Side-chain substitutions in a nanobody directed at a Bermanella Hpt domain

The target was an Hpt domain protein from Bermanella, with the sequence: MSSIDQHQMSELKEIMEDDFQDLIDTYLRDTERKLSDIQQALDAGDSQKVGELAHSLKGASANICALPLSELCATLERQGKSNDLQSSPQILQSIQTEYQSVKTALNQL

The starting nanobody, numbered sequentially along the chain like the target, was: QVQLQESGGGLVQPGGSLRLSCAASGTDFSYKFMGWYRQAPGKERELVASIIGRRRIKYAESVEGRFTISRDNVKNTLYLQMNSLKPEDTAMYYCRDLFYDSWGQGTQVTVSS

Predicted starting complex, target first:
């Protein structure tokens, strides 16, 4: 499954016009910051913060057409909201792996 | 995270005007993907107006021609100018960051004689 939906991405490019590159650049910087923040929240056992950060990343990833990454974030969000972080380190590792695929695809646009 | 704070609601007579403001802090992009929603008692939240990028502006049919969405990127503030208000515009109005999917707390608009 592709990390980025190319048909939806073409639509996003049309919608964003001149702002498209700025959107992609900022998404990449914010996501790397948010992934670090998620790791810190996990280390602290702060399930509410994990859920909030995952929710934010889920929305942003869907909006840049990275649906597999968005689904992983939805799983982490559910774990944070249910205060059950037992599997969350494994999910975060999957998120980080998928993010690298997304980053590679976004840099080739 | 983006934090959104609406203001500018109140009681106004039919035909009157109000301007809603939404101050955004946290500055993660929210000012480029923003919208106003409203919820009347007993109804679901509905889109009122959205602005995406520089020029993609959308209005609900019921408010087109009467409401104007705009933003000030220097102040990180989203606006909704509401003219020719009608009783059916009575609702709680919410600012939404469409990119990160977060909501403000809402500001009440009541249109009544």
């Amino acid at each position: 499954m592709s990390s980025i939906d190319q048909h939806q991405m073409s639509e996003l490019k049309e919608i964003m016009e001149d702002d498209f590159q700025d959107l992609i650049d900022t998404y990449l910087r914010d996501t790397e910051r948010k992934l670090s923040d998620i790791q810190q929240a996990l280390d602290a056992g702060d399930s509410q913060k994990v859920g909030e950060l995952a929710h934010s990343l889920k929305g942003a990833s869907a909006n840049i057409c990275a649906l597999p990454l968005s689904e992983l974030c939805a799983t982490l969000e559910r774990q944070g909201k249910s205060n059950d972080l037992q599997s969350s380190p494994q999910i975060l590792q999957s998120i980080q792996t998928e993010y690298q695929s997304v980053k590679t695809a976004l840099n080739q646009l | 995270q983006v934090q959104l704070q609406e203001s500018g609601g109140g009681l106004v007579q039919p035909g009157g005007s109000l301007r809603l403001s939404c101050a955004a802090s946290g500055t993660d992009f929210s000012y480029k993907f923003m919208g106003w929603y409203r919820q009347a008692p007993g109804k679901e939240r509905e889109l009122v107006a959205s602005i995406i990028g520089r020029r993609r502006i959308k209005y609900a049919e019921s408010v087109e021609g009467r409401f104007t969405i705009s933003r000030d990127n220097v102040k990180n503030t989203l606006y909704l100018q509401m003219n020719s208000l009608k009783p059916e515009d009575t609702a709680m109005y919410y600012c939404r960051d469409l990119f990160y999917d977060s909501w403000g707390q809402g500001t009440q608009v009541t249109v009544s004689s």

All structures and binding effects described here were computed, and none was measured.

When the binder was given F29Y and K32W, both in CDR1, it was predicted to bind better than the starting design. Its Lys32 had formed a salt bridge with the target's Asp22, whereas Trp32 lay against Met16, Asp19, Asp22, Leu23 and Thr26. At binder position 29, phenylalanine had rested on the target's Thr26 and Tyr27, but tyrosine only grazed Thr26. The gain therefore probably came from the broad indole covering a partly nonpolar patch, although the two substitutions were not separated. This mutant became the reference.

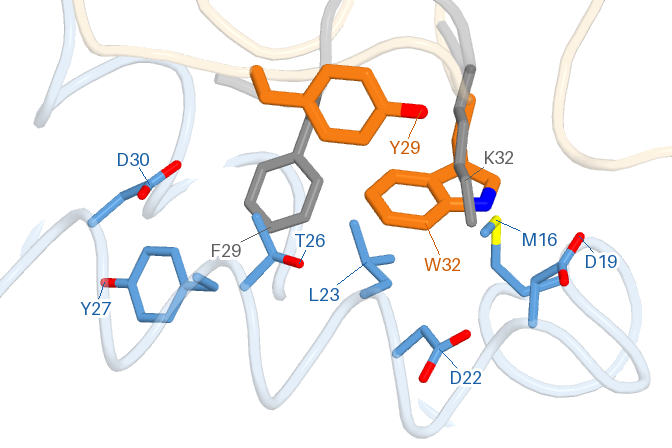
K32W and F29Y near the target's Met16, Asp19, Asp22, Leu23, Thr26 and Tyr27, with old side chains gray, new ones orange and target residues blue. Each close-up shows one of several predicted models, with close polar atoms joined by dashes; some don't hold up in repeat predictions, and the text doesn't count them.

In the calculations, D28Y in CDR1 with D101N in CDR3 appeared to compromise binding. The binder's Asp28 had paired with the target's Arg33 while lying close to the like charge of Asp30. Tyr28 instead lay along Asp30, Arg33 and Lys34 and hydrogen-bonded to Asp37. The binder's Asn101, however, scarcely reached the target's His55, with which Asp101 had made a backbone hydrogen bond. The tyrosine's new contacts apparently did not repay the lost salt bridge and hydrogen bond, and the reference was retained.

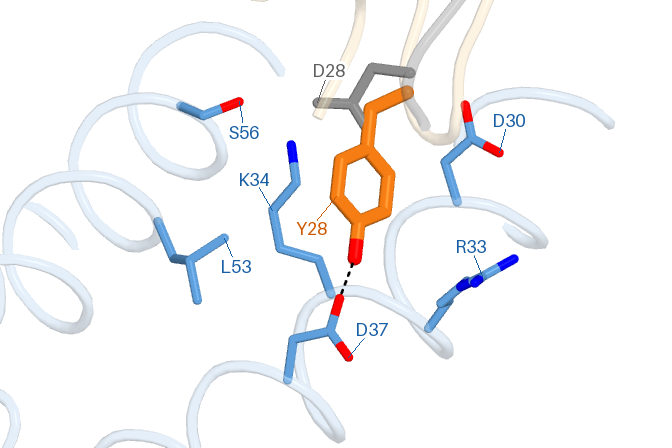
D28Y among the target's Asp30, Arg33, Lys34 and Asp37.

The CDR3 pair F99L and Y100K yielded a binder expected to grip far less firmly than the reference. The binder's Phe99 had nestled among the target's Leu23, Tyr27, Ala60, Asn63 and Ile64, with backbone hydrogen bonds to Ala60 and Asn63. Its neighbor Tyr100 had covered the target's Ser56 and Ala60 and hydrogen-bonded to Asp30. The mutant could not be placed reliably on the target and was dropped. Removing both rings plausibly took away the core of the interface, even though lysine might in principle have paired with Asp30.

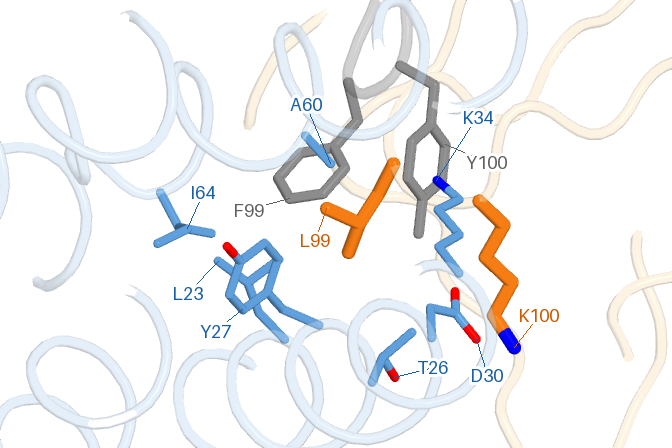
F99L and Y100K with the target's Leu23, Tyr27, Asp30, Ala60 and Ile64.

With I52R in CDR2 and F99Y and D101S in CDR3, the binder was predicted to bind far worse, and the reference stood. No dependable complex emerged, so only the old contacts offered clues. The binder's Ile52 had just brushed the target's Ile15, a poor partner for arginine, and Asp101 had engaged His55. Tyrosine at 99 kept the ring but brought a hydroxyl to a largely nonpolar site, where it may have lacked room or a partner. Any of the three could have been responsible.

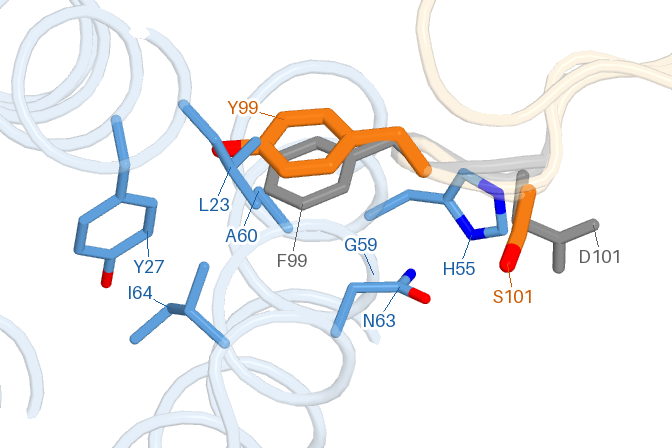
F99Y and D101S near the target's Leu23, Tyr27, His55, Ala60, Asn63 and Ile64.

According to the predictions, R55I in CDR2 with Y100V weakened binding severely, and neither was kept. The binder's Arg55 had formed a salt bridge with Glu17 in a target loop, which isoleucine could not reproduce. Valine at 100 had neither the ring that covered the target's Ser56 and Ala60 nor the hydroxyl that could reach Asp30. The mutant's position on the target remained uncertain, perhaps because it had lost anchors in two separate loops.

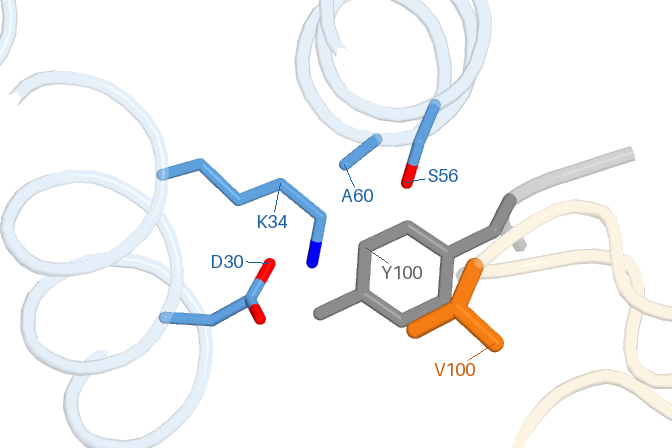
Y100V beside the target's Asp30, Lys34, Ser56 and Ala60.

F99I and Y100T produced a binder with a weaker modelled hold than the reference, and were rejected. Ile99 still touched the target's Leu23 and Tyr27 but lost the contacts with Ala60, Asn63 and Ile64. Thr100 lay against the target's Asp30 and made a backbone hydrogen bond with Lys34. The whole nanobody shifted: its Trp32 left Asp22, its Phe33 exchanged Met16 for Leu12, and its Asp101 lost the bond to His55. The smaller, β-branched side chains seemed unable to hold CDR3 in its former place.

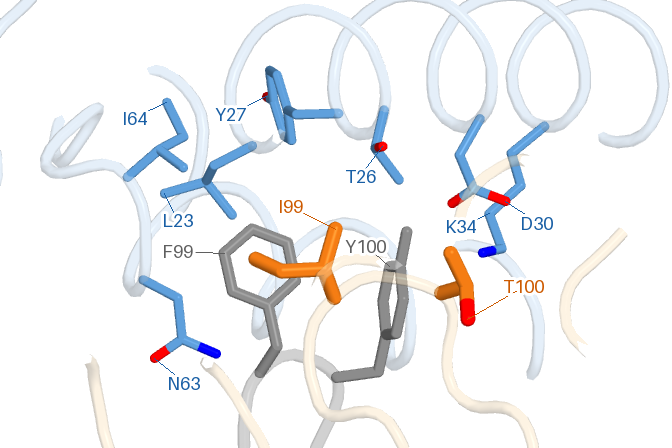
F99I and Y100T with the target's Leu23, Tyr27, Asp30, Lys34, Asn63 and Ile64.

Given W32N and Y100W, the binder was expected to bind worse, so the reference was unchanged. Asn32 reached only the target's Met16 and Asp19, leaving Asp22, Leu23 and Thr26. Trp100 spread across the target's Tyr27, Asp30, Lys34, Ser56, Leu57 and Ala60 and made a backbone hydrogen bond with Ser56. However, the hydrogen bond to Asp30 disappeared, as did that between the binder's Asp101 and His55. Wider coverage at 100 apparently did not offset these losses, though the tryptophan could not be judged apart from the smaller residue at 32.

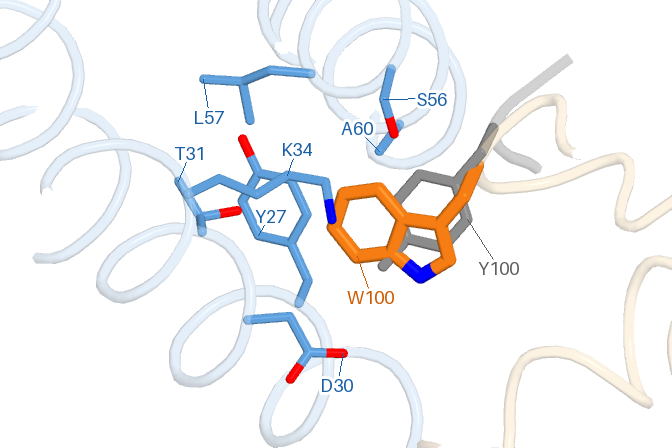
Y100W against the target's Tyr27, Asp30, Lys34, Ser56, Leu57 and Ala60.

In the modelling, W32F, I52S and L98K together appeared to impair binding greatly, and all were discarded. No trustworthy arrangement of the complex was found. Phenylalanine preserved an aromatic ring at binder position 32, and serine replaced an isoleucine that had hardly met the target's Ile15. Leu98 in CDR3 had bonded to the target's Asn63 through backbone. A lysine there might have disturbed the loop, but the old contacts did not identify the cause.

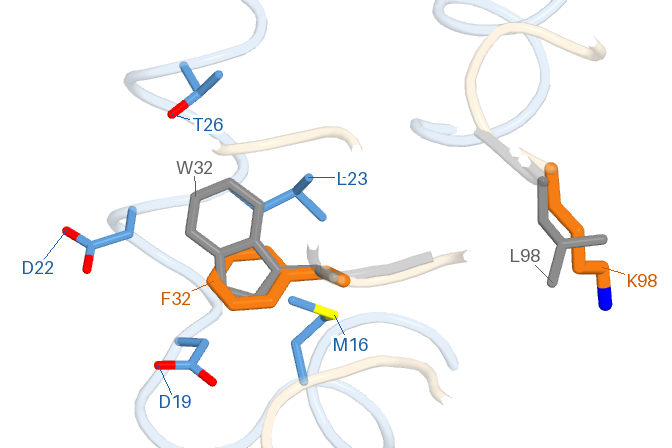
W32F and L98K, laid onto the reference pose, with the target's Met16, Asp19, Asp22, Leu23 and Thr26.

W32F with R56K in CDR2 gave a binder predicted to hold about as firmly as the reference, which stayed in place. Phe32 kept the contacts with the target's Met16, Asp19, Asp22 and Leu23, giving up only Thr26. The binder's Lys56 leaned on Ile15 as arginine had, presumably through its aliphatic stem. Both conservative exchanges seemed tolerable, which suggested that W32F alone had not caused the preceding mutant's large decline.

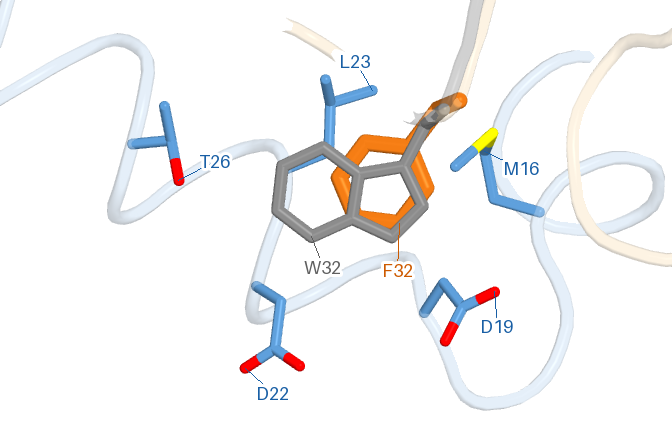
W32F against the target's Met16, Asp19, Asp22, Leu23 and Thr26.

When W32F was combined with F33T and R55K, the binder was computed to bind worse, and the set was not adopted. The binder's Phe33 had covered the target's Met16 and Leu23, whereas threonine made no lasting contact. Lys55 kept its charge but not the salt bridge to the target's Glu17, and Phe32 now touched only Leu23 and Thr26. New hydrogen bonds from the binder's Thr27 to Asp30 and its Tyr31 to Asp22 did not compensate. Since Phe32 had been tolerated before, the changes at 33 and 55 were the likelier causes.

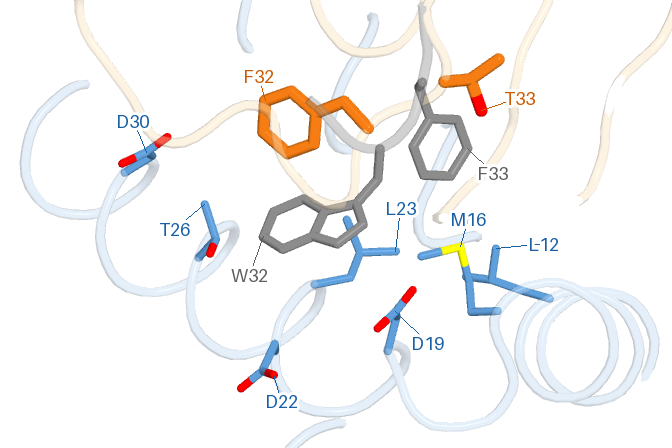
W32F and F33T near the target's Met16, Asp19, Asp22, Leu23 and Thr26.

By computation, S30P in CDR1 with R54P in CDR2 appeared to strengthen binding, and this mutant became the reference. The binder's Ser30 had made no persistent contact, and Pro30 only skimmed the target's Thr26. Arg54 had formed a salt bridge with the target's Asp19, which Pro54 traded for nonpolar contact with Met16. Proline restricts the backbone, so either substitution may also have steadied its loop in a shape suited to the target.

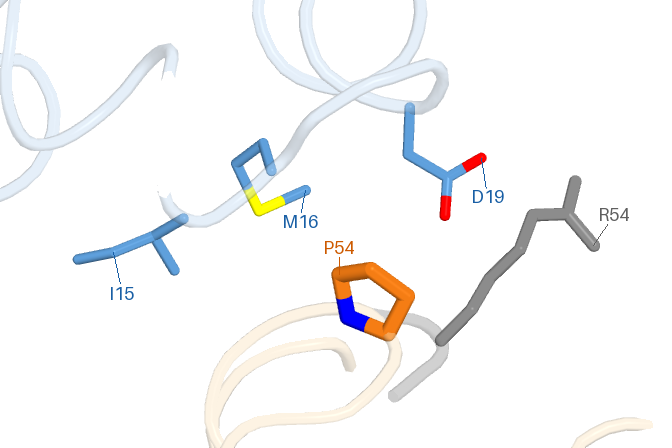
R54P beside the target's Ile15, Met16 and Asp19.

P30A and F99D yielded a binder with a far weaker predicted grip, and the reference was kept. The mutant had no well-defined position on the target. The binder's Pro30 had been marginal to the interface, whereas aspartate at 99 replaced a ring lodged among the target's Leu23, Tyr27, Ala60 and Ile64. Stripping water from a carboxylate in such surroundings is costly, which made F99D the more plausible cause.

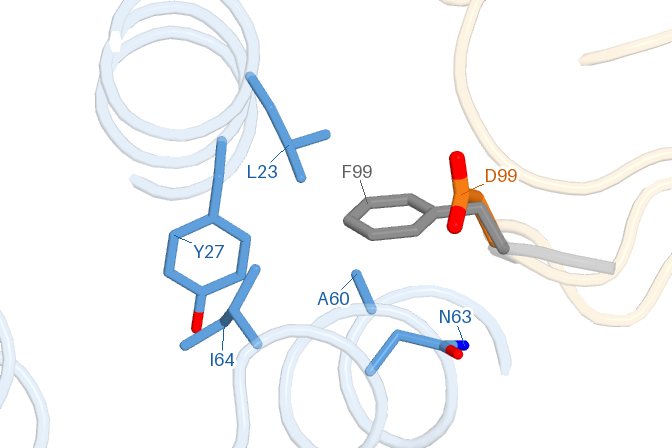
F99D, laid onto the reference pose, with the target's Leu23, Tyr27, Ala60, Asn63 and Ile64.

Once given T27I and Y31I in CDR1 and L98D in CDR3, the binder was expected to bind far better, and all three were carried into the new reference. Binder positions 27 and 31 had no stable target contact before or after, and Asp98 kept the backbone hydrogen bond with Asn63. Elsewhere, the binder's Phe33 gained the target's Ile15 and its Tyr100 settled against Asp30, while its Phe99 lost Tyr27 and Ile64. These modest changes did not explain so large a gain. An indirect effect on loop shape was possible, but no one substitution could be credited.

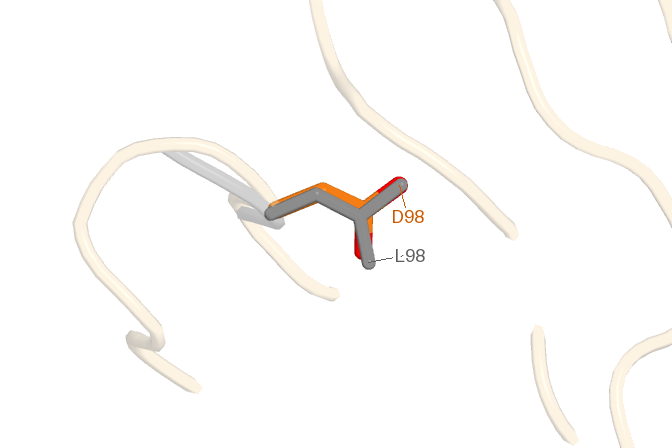
L98D in the binder, with no target residue near enough to be drawn.

In the predictions, F33L with Y100H appeared to reduce binding sharply, and the pair was set aside. Leu33 kept none of the phenylalanine's contacts with the target's Ile15, Met16 and Leu23. His100 touched only the target's Ser56, losing Ala60 and the hydrogen bond to Asp30. The binder's Asp101 also lost a hydrogen bond to His55, and its Asp28 came close to the like-charged Asp30. Both replacements probably lacked the reach of the original rings, despite their related chemistry.

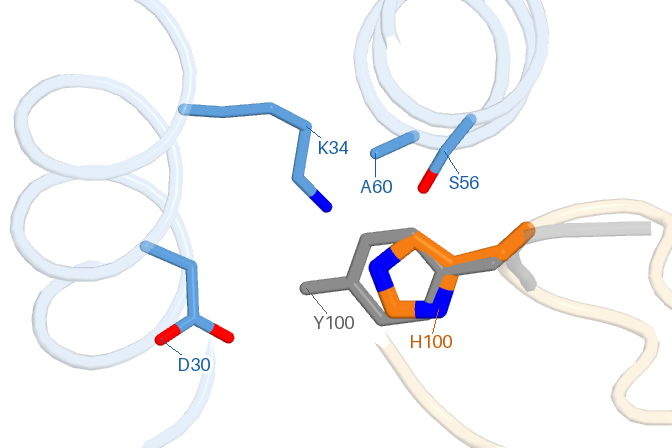
Y100H with the target's Asp30, Lys34, Ser56 and Ala60.

D28V and P54D produced a binder modelled as gripping far less firmly than the reference, which was retained. The binder's Asp28, by now paired with the target's Arg29, gave way to a valine that only grazed Thr26. Pro54 had rested on the target's Met16 and Asp19, but Asp54 made no consistent contact. The binder's Phe33 also moved from Ile15 to Leu12. The lost salt bridge, the lost proline and repulsion from the target's acidic Glu17 and Asp19 may each have contributed.

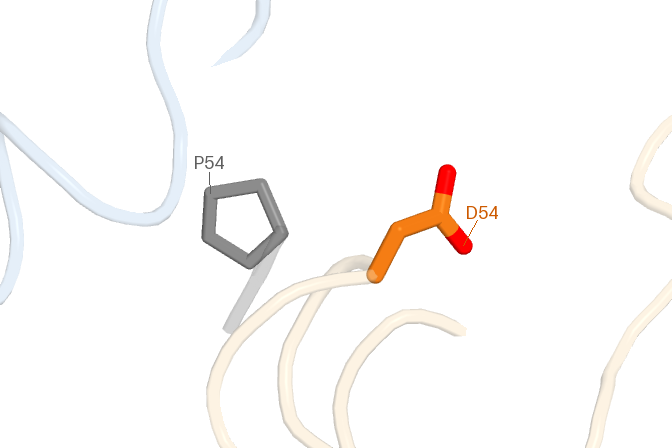
P54D, with the reference binder laid onto the mutant's pose and no target residue near enough to be drawn.

With Y29N and Y100S, the binder was predicted to bind worse, and neither substitution was kept. Asn29 rested on the target's Thr26 as tyrosine had. Ser100, however, only brushed the target's His55, Ser56, Gly59 and Ala60 and made no hydrogen bond to Asp30. The decline thus probably arose at position 100, where serine offered a hydroxyl without the ring that had positioned it.

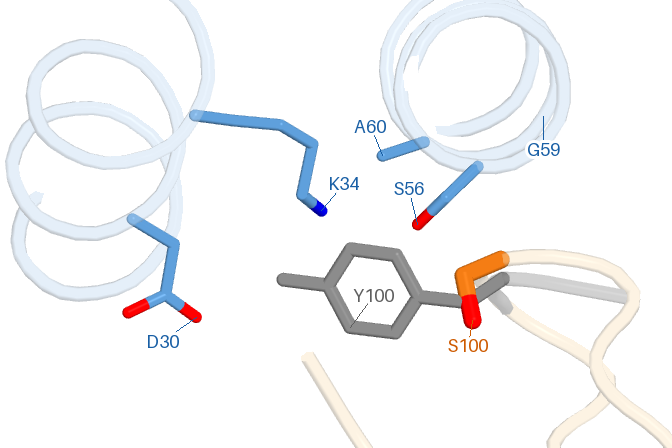
Y100S near the target's Asp30, Ser56, Gly59 and Ala60.

The best design carried T27I, F29Y, S30P, Y31I, K32W, R54P and L98D. It was predicted to bind far better than the starting nanobody, through a confidently modelled interface, and its sequence was: QVQLQESGGGLVQPGGSLRLSCAASGIDYPIWFMGWYRQAPGKERELVASIIGPRRIKYAESVEGRFTISRDNVKNTLYLQMNSLKPEDTAMYYCRDDFYDSWGQGTQVTVSS

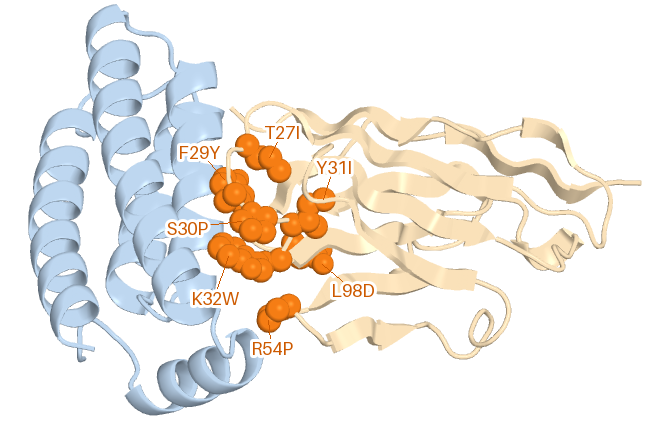
The whole final complex, with the target pale blue, the binder pale orange and side chains differing from the start as orange spheres.

The predictions favored a binder that laid aromatic rings on the target's helices, although substitutions always came in groups and individual preferences were inferred. In CDR3 they favored Phe99 against the target's Leu23, Ala60 and Asn63, and Tyr100 over Ser56 and Ala60 with a hydrogen bond to Asp30. The binder's Asp98 and Asp101 flanked these rings, bonding to Asn63 and His55. In CDR1, position 32 suited tryptophan or phenylalanine over the target's Met16, Asp19, Asp22 and Leu23, and position 33 suited phenylalanine against Ile15, Met16 and Leu23.

Around this core, the predictions favored the binder's Asp28 opposite a target arginine, Arg55 opposite Glu17, Pro54 against Met16, and arginine or lysine at 56 along Ile15. Tyr29, Pro30, Ile27 and Ile31 belonged to improved mutants but had no established individual role. The predictions disfavored every mutant that replaced the binder's Phe33, Phe99 or Tyr100, even with another ring, along with those that gave up Asp28, Arg55 or Asp101, put asparagine at 32, or placed an acid at 54 near the target's acidic residues.